Reading a minibinder's interface with an ANR family transcriptional regulator

The target, an ANR family transcriptional regulator from Pasteurellaceae, or possibly one domain of it: MKTQKSTSEKVFNRYLYYATQAVEAEQNGKFNHAIKQWEVAKLSATGGNVAWCEARIAHCKYMLEHPSRWSK

The starting design, a helical minibinder of 73 residues: QTPQQRAEADELVALLKSVGKRRPSRFEDFAVTTAGSSSAARALVLRALRKWLPTARGRDRRLVVRALRVLLQ

Structure prediction before any mutation:
């Protein structure tokens, strides 16, 4: 067992990091970038987060195929 | 609710807050469209919105309440 505790060791939430970037990309209309970020987030996803990533990837692909649906 | 389900809900609350802050007009579509894609996504969105609701204020509260009404109709 570790005998030493370091305050510089942090639990990095890889899913949230990449999901947050994917959301930011979606909100800026960068759907190709958002897909890439959701795919990376999905690699760390478990449970309901897998379904969430898949749904957002599908949505982003739809937006790329229908750019007139993006207003702004 | 398991510890994993709580963590997933916390993570989605963070994402929903980001949408509500940056693009409030897109909030409902983000939450509701994704919830409609699968029962797992729906359950997750409901847990997140219910978790956020007690502390949601102002515009955020209106967004959360409206999304919940649509999802629970």
């Amino acid at each position: 067992m570790k005998t030493q505790k370091s305050t510089s060791e942090k639990v990095f939430n890889r899913y949230l990091y990449y999901a947050t970037q994917a959301v930011e990309a979606e909100q800026n209309g960068k759907f190709n970038h958002a897909i890439k970020q959701w795919e990376v987030a999905k690699l760390s996803a478990t449970g309901g987060n897998v379904a969430w990533c898949e749904a957002r990837i599908a949505h982003c692909k739809y937006m790329l195929e229908h750019p007139s649906r993006w207003s702004k | 609710q398991t510890p994993q389900q709580r963590a997933e809900a916390d993570e989605l609350v963070a994402l929903l807050k980001s949408v509500g802050k940056r693009r409030p007009s897109r909030f409902e579509d983000f939450a509701v469209t994704t919830a409609g894609s699968s029962s797992a996504a729906r359950a997750l969105v409901l847990r997140a919105l219910r978790k956020w609701l007690p502390t949601a204020r102002g515009r955020d509260r209106r967004l959360v309440v409206r999304a919940l009404r649509v999802l629970l109709q």

The site is mostly helical. Target L16, A19, V23 and W52 offer a nonpolar surface, bordered by polar groups that include N13, E24, Q27, N49 and R56. The binder meets it mainly with helices 1 and 2. Structures and outcomes here are all computed, with each effect judged by how a model scores the predicted interface and nothing measured in a lab. Each variant is made from and compared with the working design, the best so far, which at first is the starting design.

What does E11Y do? In helix 1, binder E11 hydrogen-bonds to target N13 and N49 and lies against Y15 and L16.

Prediction: A large loss. The tyrosine keeps a hydrogen bond to target N13 and contact with Y15, but loses N49 and L16, and binder E8 no longer bonds to the backbone of target G48. The bulky ring may fit poorly here and disturb its neighbours. E11 stays.

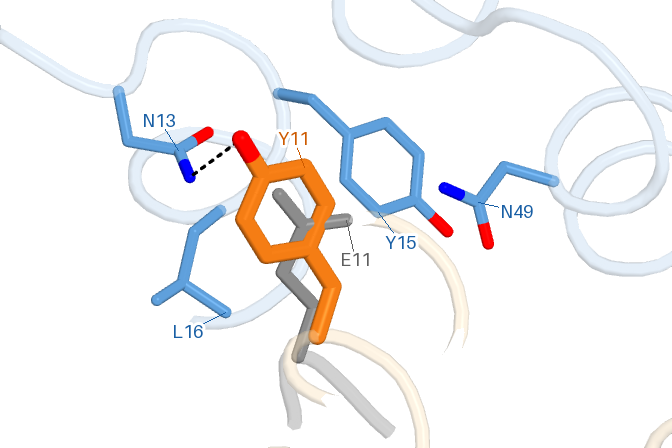
E11Y beside target N13, Y15, L16 and N49, with the old side chain gray, the new one orange and target residues blue. These views use one predicted model apiece and draw its polar contacts as dashes; the discussion ignores those that don't recur across predictions.

How does E11A fare, taking away the same glutamate and its bonds to target N13 and N49?

Prediction: Computed binding is about the same, and the working design stands. Alanine touches only target Y15, while binder E8 moves its backbone bond from target G48 to G47. The glutamate's hydrogen bonds thus seem dispensable, which points to the ring's bulk as the trouble with tyrosine.

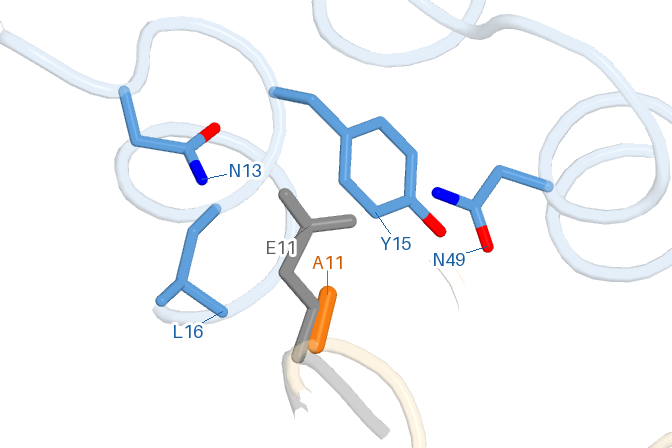
E11A with target N13, Y15, L16 and N49.

What follows from R22Y with R23Q? Binder R22, at the end of helix 1, forms a salt bridge with target E24. R23, in the next loop, rests against target Q27 and hydrogen-bonds to its backbone.

Prediction: This variant is expected to be a far weaker binder and is set aside. Y22 finds no lasting partner, Q23 touches target Q27 without the backbone bond, and binder L15 loses target T20 and V23. Removing both arginines plausibly loosens this end of the interface, though the pair does not show which matters more.

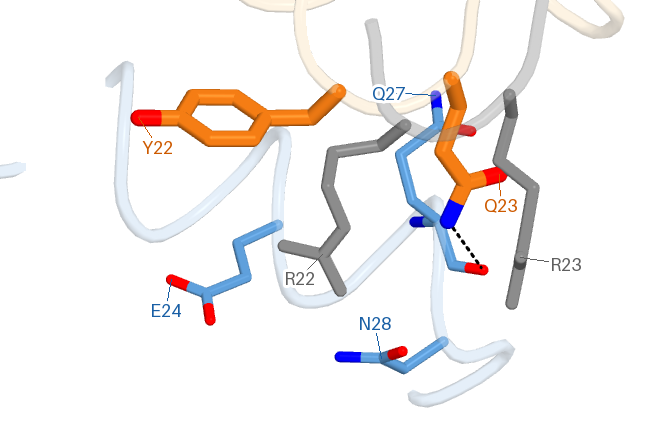
R22Y and R23Q near target E24, Q27 and N28.

What is the effect of adding a hydroxyl through F30Y? From helix 2, binder F30 contacts target V23, W52 and R56, with a backbone hydrogen bond to R56.

Prediction: The score hardly moves, so F30 remains. Tyrosine holds on to target R56 and adds a hydrogen bond to E26, but leaves V23 and W52. A polar contact seems to be traded evenly for nonpolar ones.

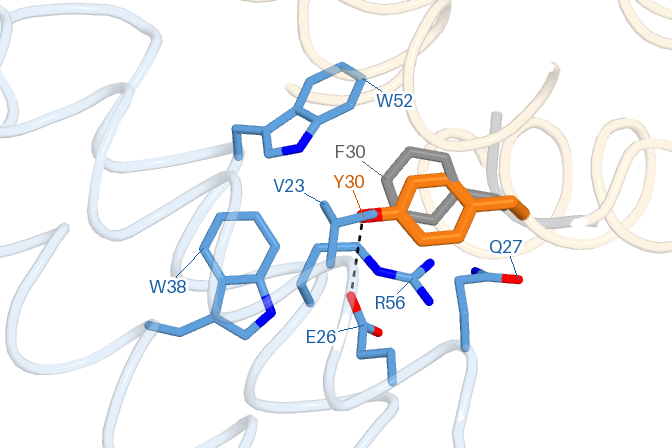
F30Y among target V23, E26, Q27, W38, W52 and R56.

What if R23Q is paired with R26Q? Binder R23 engages target Q27, while R26, in helix 2, lies against target W70 and bonds to the backbone of S71.

Prediction: Computed binding goes down sharply, and neither mutation is kept. Q23 retains the backbone bond to target Q27 this time, but Q26 leaves W70 and S71 for Q27. Both arginine-replacing pairs share R23Q, which suggests that length or charge matters at 23, although neither isolates that mutation.

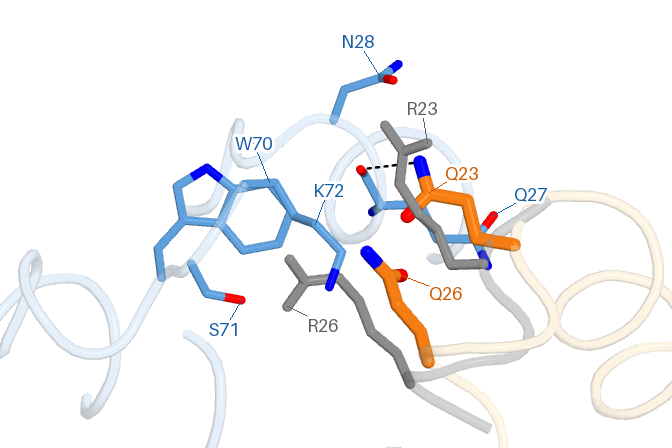
R23Q and R26Q with target Q27, N28, W70, S71 and K72.

How does S18I compare? Binder S18, in helix 1, only grazes target V23.

Prediction: The variant is predicted to bind more tightly and becomes the working design. Isoleucine settles against target T20 and V23, and binder R23 now also reaches target W70. A branched hydrocarbon probably covers nonpolar surface that the small, polar serine leaves open.

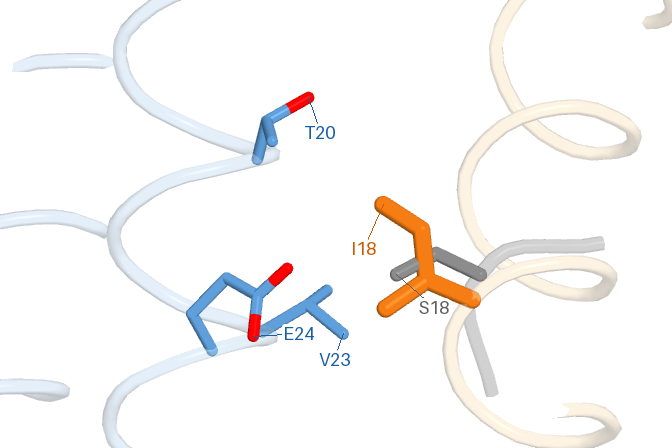
S18I beside target T20, V23 and E24.

What do D29E and S37G do together? Both lie in helix 2, where D29 brushes target H59 and S37 brushes target A55.

Prediction: The pair is superior by the score, and both mutations are carried forward. E29 makes only faint contact with target H59 and R69, as G37 does with A55. Elsewhere, binder T33 gains a hydrogen bond to target R56 and contact with H59, and binder R22 meets target Q27, while binder E11 loses target L16. The longer acid may be drawn toward R69, or glycine may let the helix sit closer, but the credit cannot be divided.

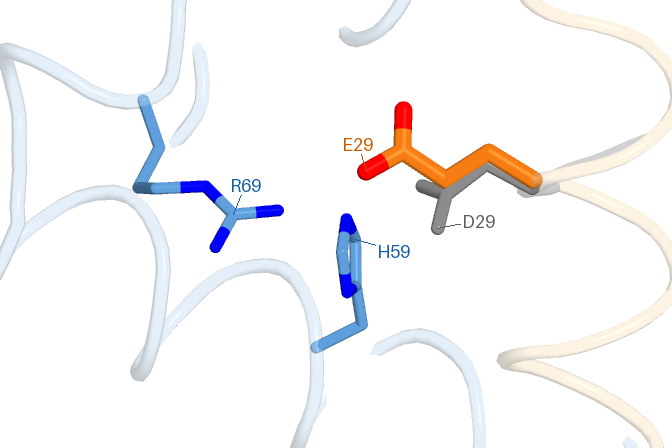
D29E with target H59 and R69.

What comes of A14Y? Binder A14, in helix 1, is just within reach of target L16.

Prediction: There is no clear gain or loss, and A14 stays. The ring lies against target L16 and T20, yet the added contact brings no evident benefit, perhaps because it sits at the exposed rim.

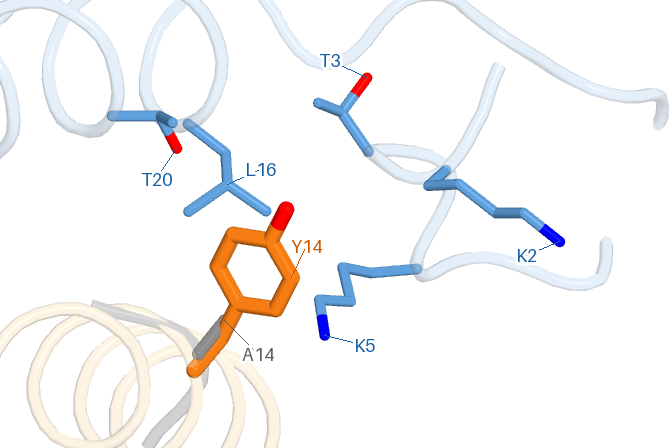
A14Y near target K2, T3, K5, L16 and T20.

What does R23M do on its own? Binder R23 now contacts target Q27 and W70 and bonds to the Q27 backbone.

Prediction: This variant is predicted to bind more weakly, so arginine is retained. Methionine still touches target Q27 but loses the hydrogen bond and W70, and binder I18 slips off target V23. Length alone appears insufficient. Arginine's charged guanidinium group can both donate hydrogen bonds and lie against an aromatic ring, which may be why it suits this spot.

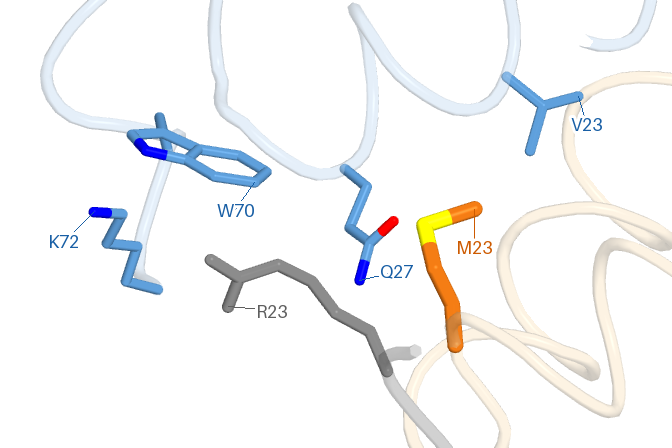
R23M with target V23, Q27, W70 and K72.

How does L12A turn out? In helix 1, binder L12 leans on target W52.

Prediction: Computed binding goes up, and L12A joins the working design. Alanine still touches target W52, while binder E11 regains target L16 and binder F30 picks up target V23. The leucine may crowd the tryptophan, so that a smaller side chain lets the surrounding residues seat better.

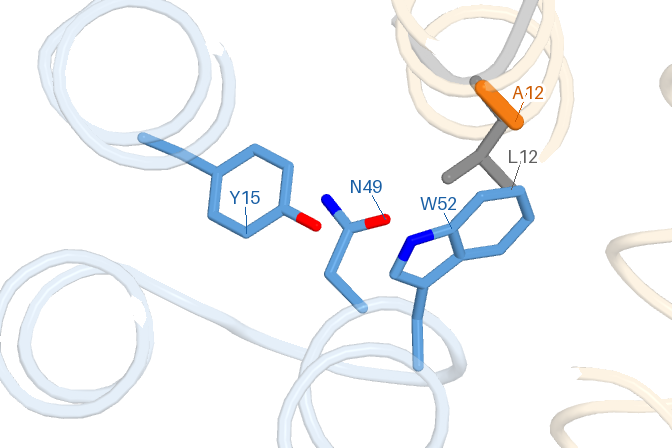
L12A beside target Y15, N49 and W52.

What about R66G? Binder R66 sits in helix 4 and has no persistent contact with the target.

Prediction: The two designs are about level by the score, and R66 stays. Glycine makes no contact either, and the interface is unaltered, as fits a position away from the site.

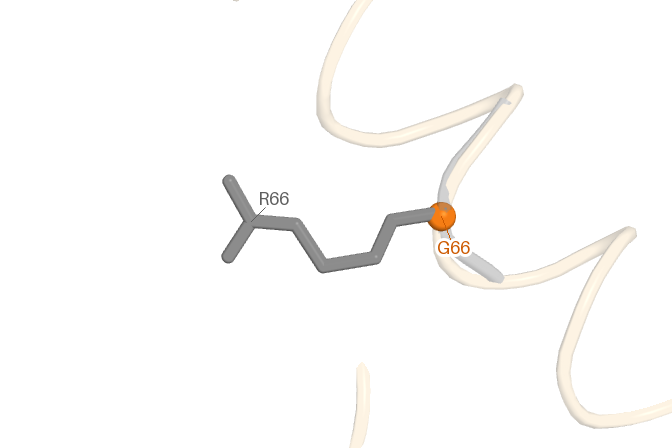
R66G, with no target residue near enough to be drawn.

What happens with R22F? Binder R22 pairs its charge with target E24 and also touches Q27.

Prediction: Binding is expected to be much the same, and the mutation is not adopted. Phenylalanine has no stable hold on the target, binder R23 loses target W70, and binder R26 loses a bond to the backbone of target R69. The salt bridge therefore looks dispensable, which adds to the suspicion that R23Q drives the loss seen with R22Y.

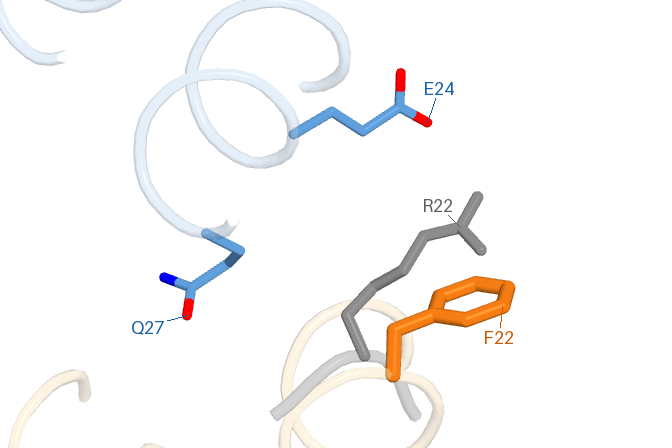
R22F with target E24 and Q27.

How does L44I compare? From helix 3, binder L44 rests on target G48 and W52.

Prediction: Computed binding holds steady, leaving L44 in place. Isoleucine touches the same residues, although binder E8 loses contact with target G47 and N49. Either aliphatic shape appears to serve.

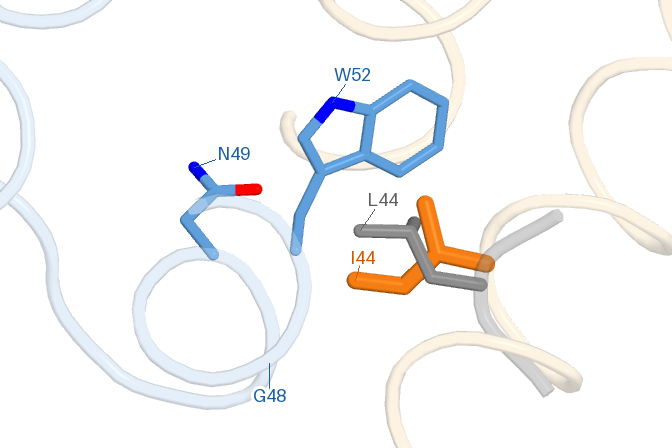
L44I near target G48, N49 and W52.

What does a negative charge do in A14D? Binder A14 has only its glancing contact with target L16.

Prediction: No real change, and alanine is kept. Aspartate likewise only skims target L16. With small, aromatic and acidic residues scoring alike, position 14 seems permissive.

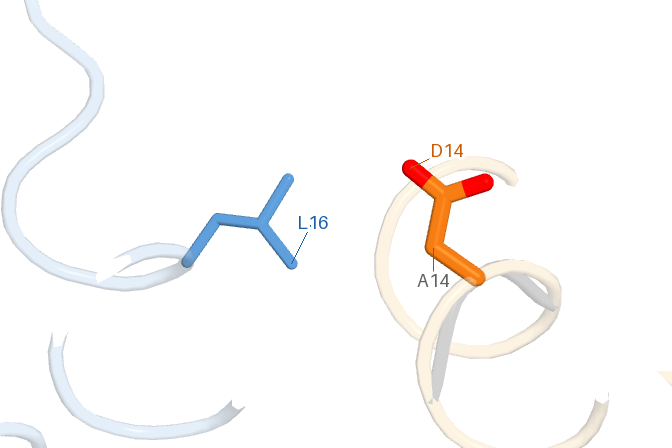
A14D beside target L16.

What results from A12G with W52F, both in the binder? A12 touches target W52, whereas the binder's own W52, in helix 3, has no regular contact with the target.

Prediction: The variant scores about the same and is not carried forward. G12 is left with a marginal contact to target W52, binder L16 loses that tryptophan, and F52 stays off the target. Unless the mutations offset each other, leaving room at 12 may matter more than alanine's own contact.

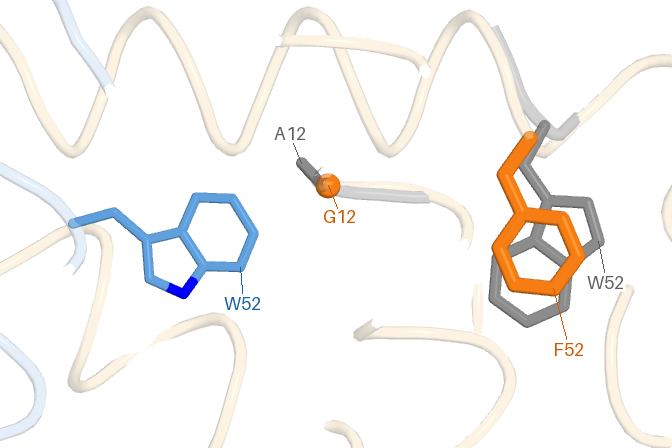
Binder mutations A12G and W52F, with target W52.

What do E8N and L15N do together in helix 1? Binder E8 touches target G47 and N49 and bonds to the G48 backbone. Binder L15 sits among target L16, A19, T20, V23 and W52.

Prediction: Computed binding is essentially unchanged, and the working design stands. N8 keeps only target N49, N15 keeps only target V23, and binder F30 loses V23. Putting a polar amide in place of a well-surrounded leucine would ordinarily be costly, and the contacts do not explain why the pair is tolerated.

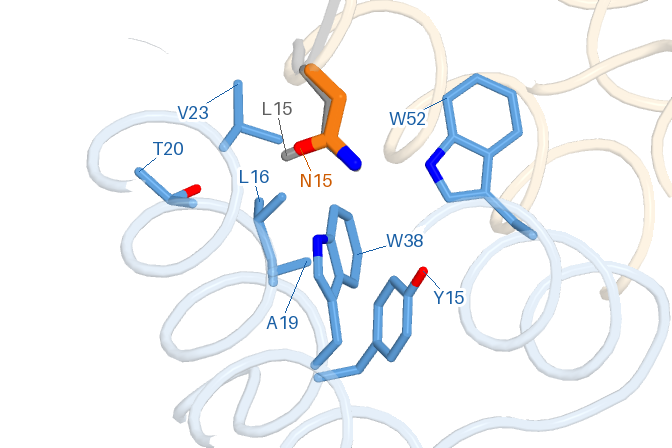
L15N among target Y15, L16, A19, T20, V23, W38 and W52.

The best design overall carries L12A, S18I, D29E and S37G. Its interface is modelled with confidence, and it is expected to be a far stronger binder than the start. Its sequence: QTPQQRAEADEAVALLKIVGKRRPSRFEEFAVTTAGGSSAARALVLRALRKWLPTARGRDRRLVVRALRVLLQ

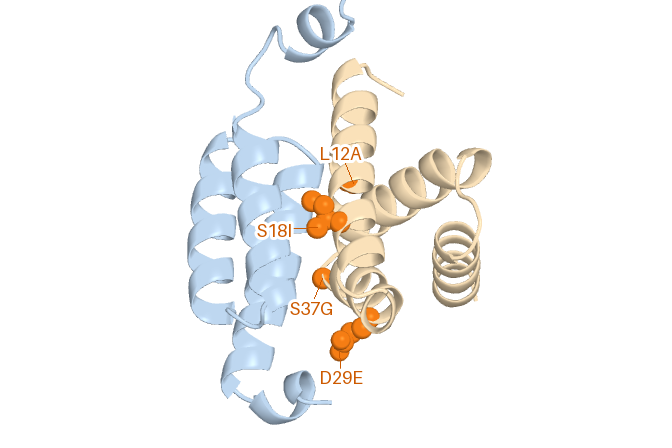
The whole final complex, with the target pale blue, the binder pale orange and side chains that differ from the start as orange spheres.

What does this target want from a binder? The predictions favor close coverage of its nonpolar surface without crowding: a small residue at binder position 12 against target W52, and a branched hydrophobic one at 18 over target T20 and V23. Binder L15, L16, F30, T34, L44 and V45 also surround target W52 in the final model, though F30Y, L44I and the pair containing L15N are tolerated.

At the polar edge, the predictions favor arginine at binder position 23, against target Q27 and W70. Binder R26 also meets W70, but is never tested alone. They favor E29 and G37 as a pair. In the final model, binder E29 forms a salt bridge with target R69, while binder T33 and T34 hydrogen-bond to target R56.

The changes to avoid, by these predictions, are tyrosine at binder position 11, a return to leucine at 12, and giving up R23. Positions 14, 22 and 66 accept the single mutations tried, so a contact gained or lost is not enough by itself to tell how computed binding will move.